The target was Immunity protein 53 of a polymorphic toxin system from Hymenobacteraceae.

Target sequence: MSDVKERIVKQGFWFYGGSIKKGVMIKAINYDFWYETEKEEGLDMEGEVPKLNENGEMYMITWTDATFNENESFKVGNLDLESTVNLAESVVGKINWIK

Starting nanobody, numbered sequentially along the chain: QVQLVESGGRLVQTGGSLRLSCAASGDTSGLLSMGWFRQAPGKEREFVAAILWDDGSTYYADSVAGRFTISRDNAKNTVALQMNSLKPEDTAIYYCAAVIIDPGGNFYQYWGQGTQVTVSS

Computed backbone of the complex, before any changes:
């Protein structure tokens, strides 16, 4: 049985309405979030396999406040870090990445 | 609280063009972005394009950059996706999406019911 692993690979700030500071993180995880969610919900997984990149990972966007406390926002991510950064910015605009 | 209605999907030939439209209705206060995702049979839903509601900046997946153009109608909560140089791999159900932030800072993503695009060889 494999251990669940997560690590923060990017984090940054953005401004809602130009003035209200918010945060965001991108985490690398070692499981397919969507596959495991569907399996946990008992959905028909016929022929489905987890989709992960060459490092056995995917990237998930975590929306936060300015102190990086996570909130109850929708989940979104991708297999490639650059495309995941693009996806995050497609929601909120330019992010000032500090890592 | 937000409803999205897509239109414009149909069968086209490889190399052809198609324009999709999506209208948002309901409570759109807090709208951050609208865009398009697509899902081909047996595949995951994937990002296609988005436009920021504040300043009109656009974002594209690498697979469609240079071929697809997202735009919005002035003074309306409507977006369009102009799809040029279509390929069979663009065949998918195209879903309109909108992201809204509430006063508490939580993000919600809303989906339309989808419109089928089929690109034949």
């Amino acid at each position: 049985m494999s251990d669940v692993k997560e690590r923060i690979v990017k984090q940054g700030f953005w401004f809602y309405g130009g003035s209200i500071k918010k945060g965001v993180m991108i985490k690398a995880i070692n499981y397919d979030f969507w596959y495991e969610t569907e399996k946990e919900e008992g959905l028909d997984m016929e022929g489905e396999v987890p989709k992960l990149n060459e490092n056995g990972e995917m990237y998930m966007i975590t929306w936060t406040d300015a102190t990086f406390n996570e909130n109850e926002s929708f989940k979104v991510g991708n297999l490639d870090l650059e495309s995941t950064v693009n996806l995050a910015e497609s929601v909120v605009g330019k992010i000032n990445w500090i890592k | 609280q937000v409803q999205l209605v897509e239109s414009g999907g149909r069968l086209v030939q490889t190399g052809g063009s198609l324009r999709l439209s999506c209208a948002a209705s309901g409570d759109t206060s807090g709208l951050l972005s609208m865009g398009w995702f697509r899902q081909a049979p047996g595949k995951e839903r994937e990002f296609v394009a988005a436009i920021l509601w504040d300043d009109g900046s656009t974002y594209y997946a690498d697979s469609v950059a240079g071929r697809f153009t997202i735009s919005r109608d002035n003074a309306k909560n409507t977006v369009a996706l102009q799809m040029n140089s279509l390929k069979p791999e663009d065949t998918a159900i195209y879903y309109c999406a909108a992201v809204i932030i509430d006063p508490g800072g939580n993000f919600y993503q809303y989906w339309g019911q989808g419109t089928q695009v089929t690109v034949s060889s």

All structures and binding effects described here were computed, and none was measured.

In the first round, variant L52Y was predicted to lower affinity sharply. The CDR2 leucine had rested against target V92 and G93, whereas the tyrosine variant could not be placed reliably. The ring may have been too bulky for the site, and the starting design remained the current lead.

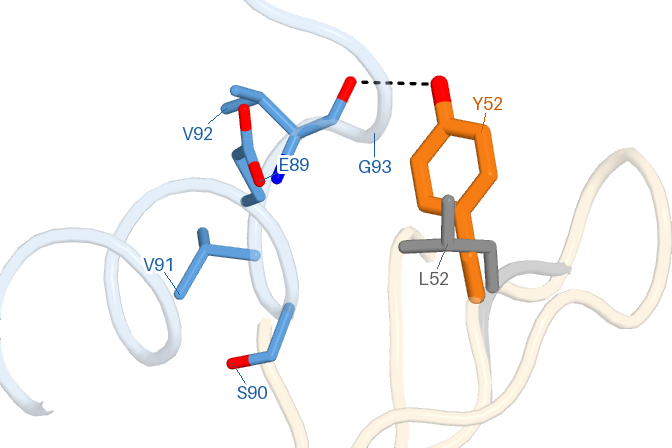
L52Y beside target E89 to G93, with the old side chain in gray, the new one in orange and target residues in blue. Here and below, any dashes link polar atoms that lie close in one sampled model; only those that persist from model to model count as bonds in the text.

The takeaway for Y108H was that predicted binding improved. Both side chains at this CDR3 position only grazed target F74, so the contacts did not explain the gain. The swap was carried forward.

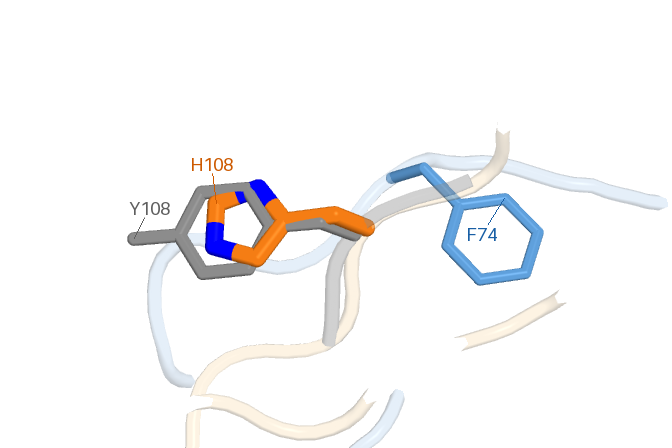
Y108H beside target F74.

Swapped into the current lead, F107I boosted modelled binding. The CDR3 phenylalanine had packed against target W14, W63, S73, F74, V91 and V92. Isoleucine kept the three aromatic partners and the backbone hydrogen bonds to S73 and F74. Binder L52 lost a contact with target V91, and binder G105 its hydrogen bond to target N71. A gain despite these losses suggested that an aliphatic chain fitted better among the rings, and I107 was kept.

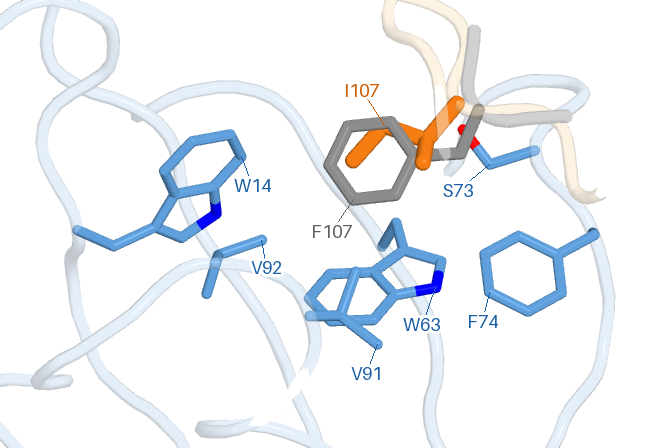
F107I among target W14, W63, S73, F74, V91 and V92.

Grafting I107T onto the current lead greatly loosened its predicted grip. No dependable pose emerged to compare with the isoleucine's packing on target W14, W63 and F74. A smaller side chain with a hydroxyl probably suited that hydrophobic cluster poorly, and isoleucine stayed.

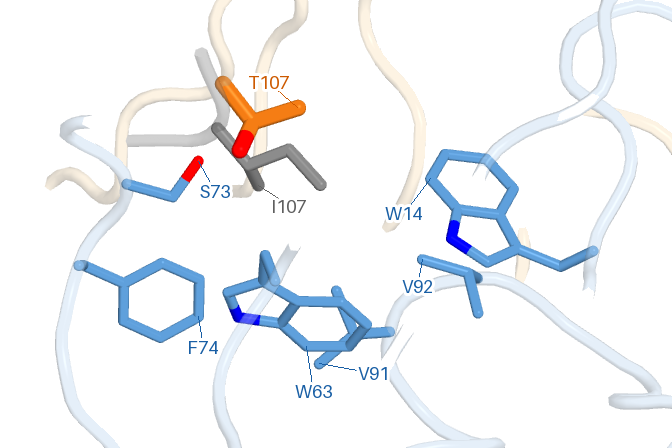
I107T laid onto the earlier design's pose, with target W14, W63 and F74.

Introduced into CDR3, N106D produced no net change in computed binding. Like asparagine, aspartate lay against target E72 and hydrogen bonded to its backbone. The added charge seemed tolerable with shape and bonding preserved, but the swap was not adopted.

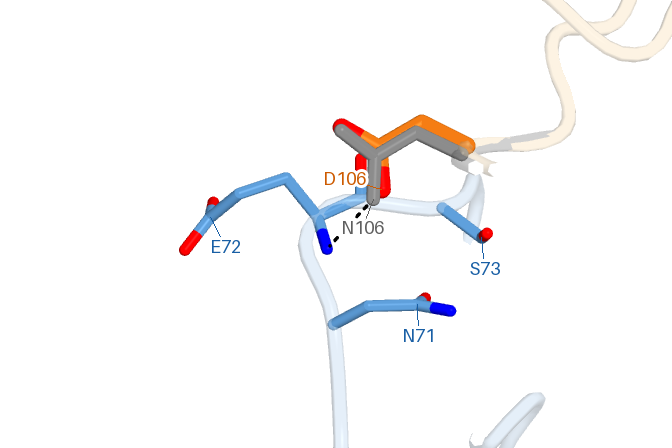
N106D beside target N71, E72 and S73.

Variant N106F was predicted to be strongly affinity-lowering. Phenylalanine touched target N71 as well as E72 but gave up the hydrogen bond to the E72 backbone. Together with the aspartate result, this suggested that a small hydrogen-bonding group mattered more here than extra packing. N106 was retained.

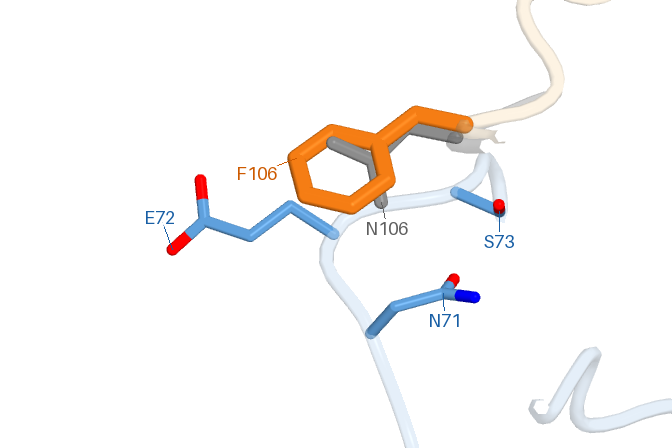
N106F beside target N71, E72 and S73.

For A50V, the upshot was that modelled binding deteriorated badly. Both residues at this CDR2 position contacted target S90. With valine, however, binder S33 and Y60 lost their hydrogen bonds to target S90 and N86, and binder Y59 came off target E89. The branched side chain probably wedged the nanobody away from the target helix, so alanine stayed.

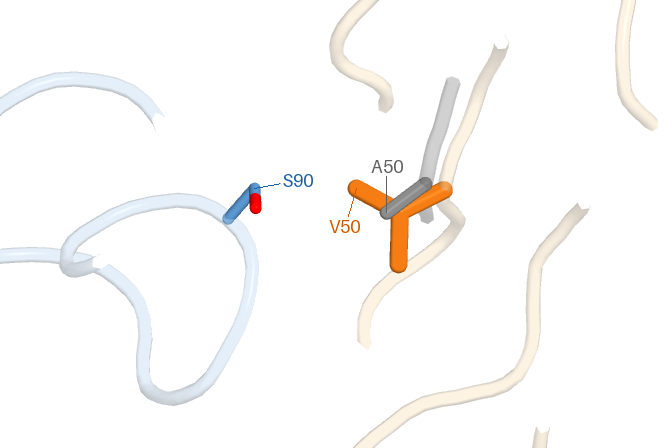
A50V beside target S90.

Placed in the current lead, Y59F did not appreciably alter predicted binding. The CDR2 ring lay on target E89 and S90 with or without its hydroxyl, which therefore looked dispensable. The backbone hydrogen bond from binder Y60 to target N86 disappeared at no evident cost. The swap was not taken up.

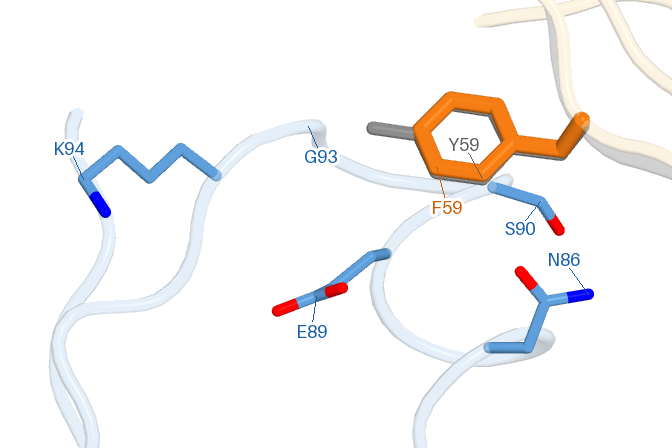
Y59F with target N86, E89, S90, G93 and K94.

Grafting L52R onto the current lead severely weakened its modelled hold. Arginine still touched target G93, as leucine had, but the nanobody shifted. Binder S33 and F47 lost their contacts with target S90, and binder Y60 its bond to target N86. A long, charged chain apparently could not be housed without disturbing its neighbours, and the swap was dropped.

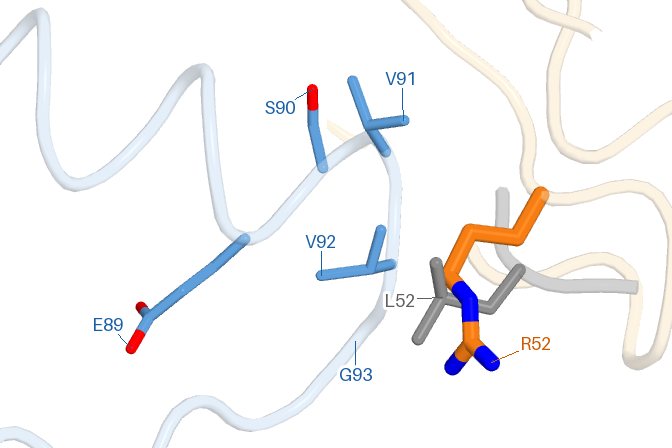
L52R beside target E89 to G93.

Introduced into the current lead, I107L produced a gain in predicted binding. Leucine kept the packing on target W14, W63 and F74 and the backbone bonds to S73 and F74, while binder S33 gained contact with target V91. Moving the branch point one carbon out from the backbone may have let the side chain settle more comfortably. L107 joined H108 in the current lead.

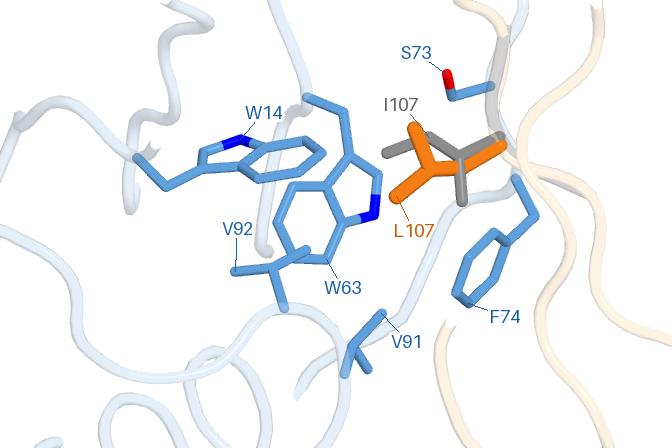
I107L among target W14, W63, S73, F74, V91 and V92.

In the next round, variant L107V was computed to have much lower affinity. Valine preserved the backbone bonds and still met target W63 and F74, but no longer reached W14. New contacts elsewhere, including binder L32 on target W14, did not compensate. Valine appeared too short for the site, and leucine stayed.

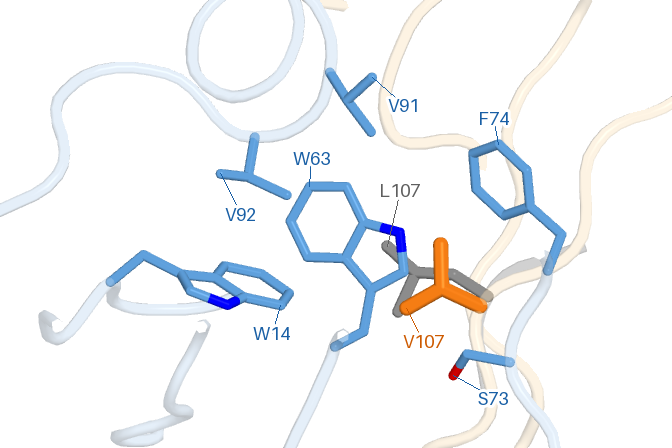
L107V among target W14, W63, S73, F74, V91 and V92.

The takeaway for the reversion H108Y was that predicted binding held steady. Histidine had brushed target F74, and tyrosine brushed both F74 and E72. Histidine's earlier advantage thus did not reappear with leucine at binder position 107, hinting that it depended on context. H108 remained in place.

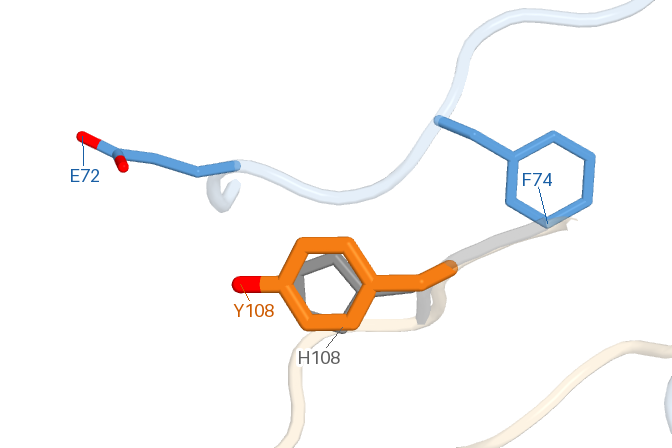
H108Y beside target E72 and F74.

Swapped into the current lead, L107Y impaired modelled binding. Tyrosine kept leucine's contacts and added a hydrogen bond to target W14 and packing on S73, while binder G105 regained its bond to target N71. These contacts did not account for the loss, though fitting a large, partly polar ring may have carried a cost. The swap was set aside.

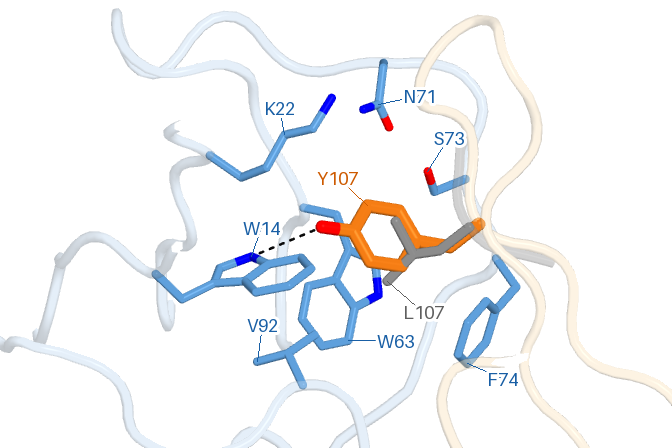
L107Y with target W14, K22, W63, N71, S73, F74 and V92.

Grafting A50N onto the current lead loosened its predicted grip. Asparagine kept alanine's contact with target S90 and added a hydrogen bond to its backbone. Binder S33 also gained a bond to target V91, while binder Y60 lost its own to target N86. As with valine, extra bulk seemed unwelcome so close to the helix, and A50 was kept.

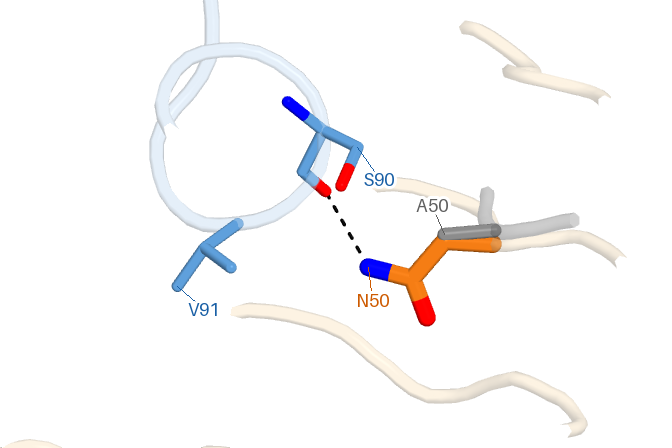
A50N beside target S90 and V91.

Introduced into CDR3, I101T produced a loss in computed binding. Both residues leaned on target Y16, but threonine offered the ring less hydrophobic surface, a likely reason for the decline. The current lead was unchanged.

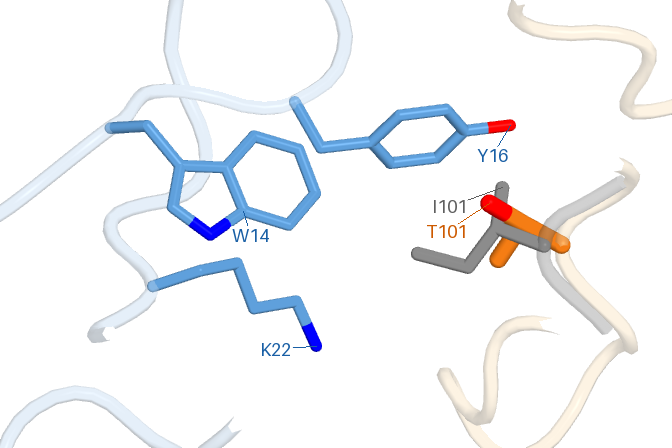
I101T with target W14, Y16 and K22.

Variant I101P was predicted to be affinity-lowering. Proline kept the contact with target Y16, and binder L107 gained packing on target S73. Proline may have covered the tyrosine less well or constrained the loop unfavorably, so isoleucine was retained.

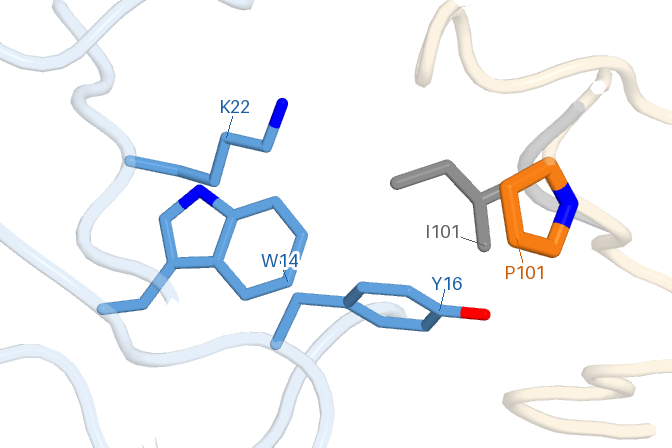
I101P with target W14, Y16 and K22.

For L52I, the upshot was that modelled binding stayed about level. Isoleucine kept leucine's contacts with target V92 and G93 and added S90, while binder L32, S33 and Y59 also picked up contacts. The site seemed to accept either aliphatic shape of this size, and L52 stayed.

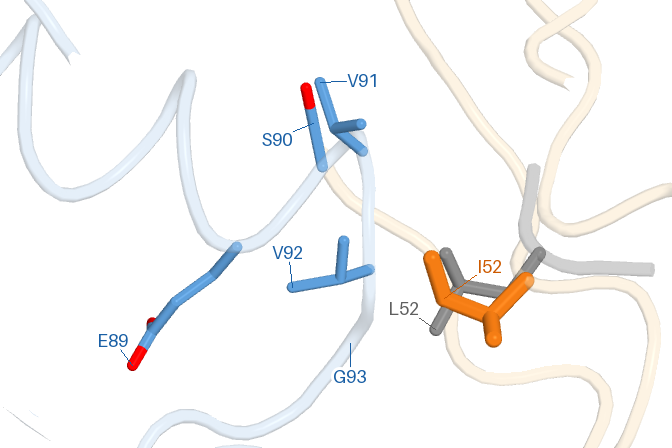
L52I beside target E89 to G93.

Swapped into the current lead, V99M made little difference to predicted binding. Methionine at this CDR3 position met target F74 and V91 just as valine had, and new contacts by binder L32, S33 and G105 brought no net benefit. There appeared to be room for a longer, flexible hydrophobic chain, but the swap was not carried forward.

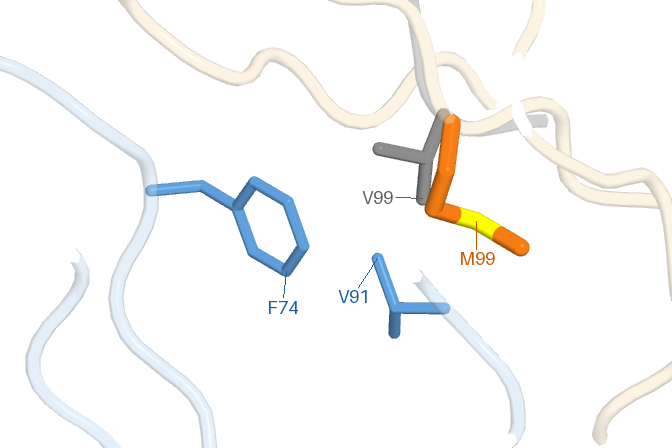
V99M beside target F74 and V91.

Grafting L107W onto the current lead drastically weakened its predicted grip. Leucine had nestled against target W14, W63 and F74, whereas the tryptophan variant gave no trustworthy pose. The indole was plausibly too large for the site, and leucine was kept.

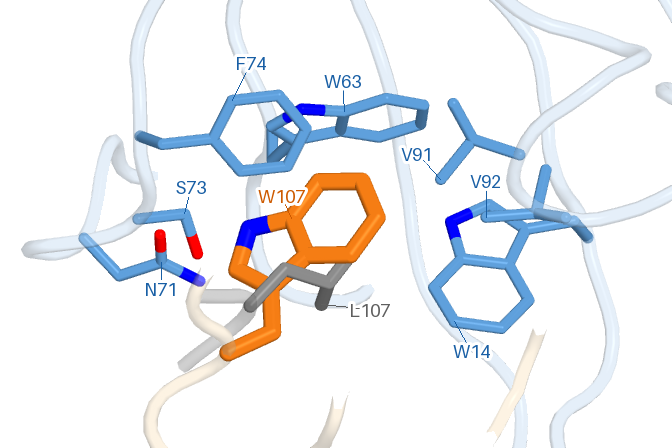
L107W laid onto the earlier design's pose, with target W14, W63 and F74.

The best design overall carried Y108H and F107L, the latter reached by way of isoleucine. It was predicted to bind far better than the starting nanobody, and its interface was modelled with confidence.

Final sequence: QVQLVESGGRLVQTGGSLRLSCAASGDTSGLLSMGWFRQAPGKEREFVAAILWDDGSTYYADSVAGRFTISRDNAKNTVALQMNSLKPEDTAIYYCAAVIIDPGGNLHQYWGQGTQVTVSS

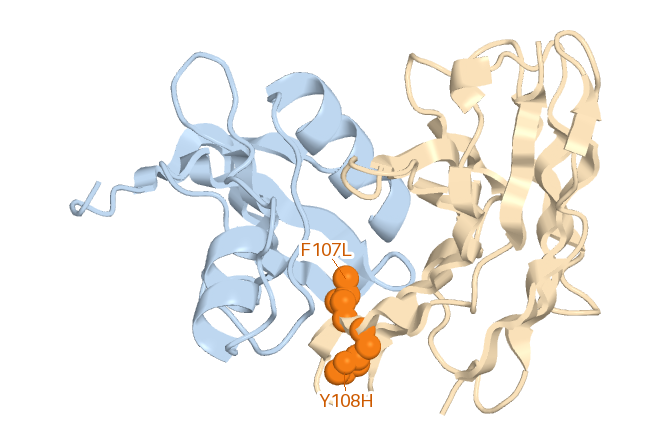
The whole final complex, with the target in pale blue, the binder in pale orange and the changed side chains L107 and H108 as orange spheres.

The predictions favored a CDR3 that bonded through its backbone to target S73 and F74 and set a medium-sized aliphatic side chain at position 107 against target W14, W63 and F74. Leucine did best there, followed by isoleucine, while aromatic rings did less well and valine, threonine and tryptophan were especially costly. Nearby, the models preferred a small hydrogen-bonding residue at binder 106 for the target E72 backbone, and isoleucine over threonine or proline at 101 against target Y16. Binder 99 accepted valine or methionine, and the case for histidine at 108 was mixed.

Along the target helix and its end, from N86 to G93, the predictions favored alanine at binder 50, leucine or isoleucine at 52, and either tyrosine or phenylalanine at 59. Framework F37 and F47 on target L87, and the salt bridge from binder E44 to target K51, persisted but were never varied. The swaps to avoid on this side were larger residues at 50 and bulky or long, charged ones at 52. Across the interface, predicted binding followed side-chain size and fit more closely than the addition of contacts.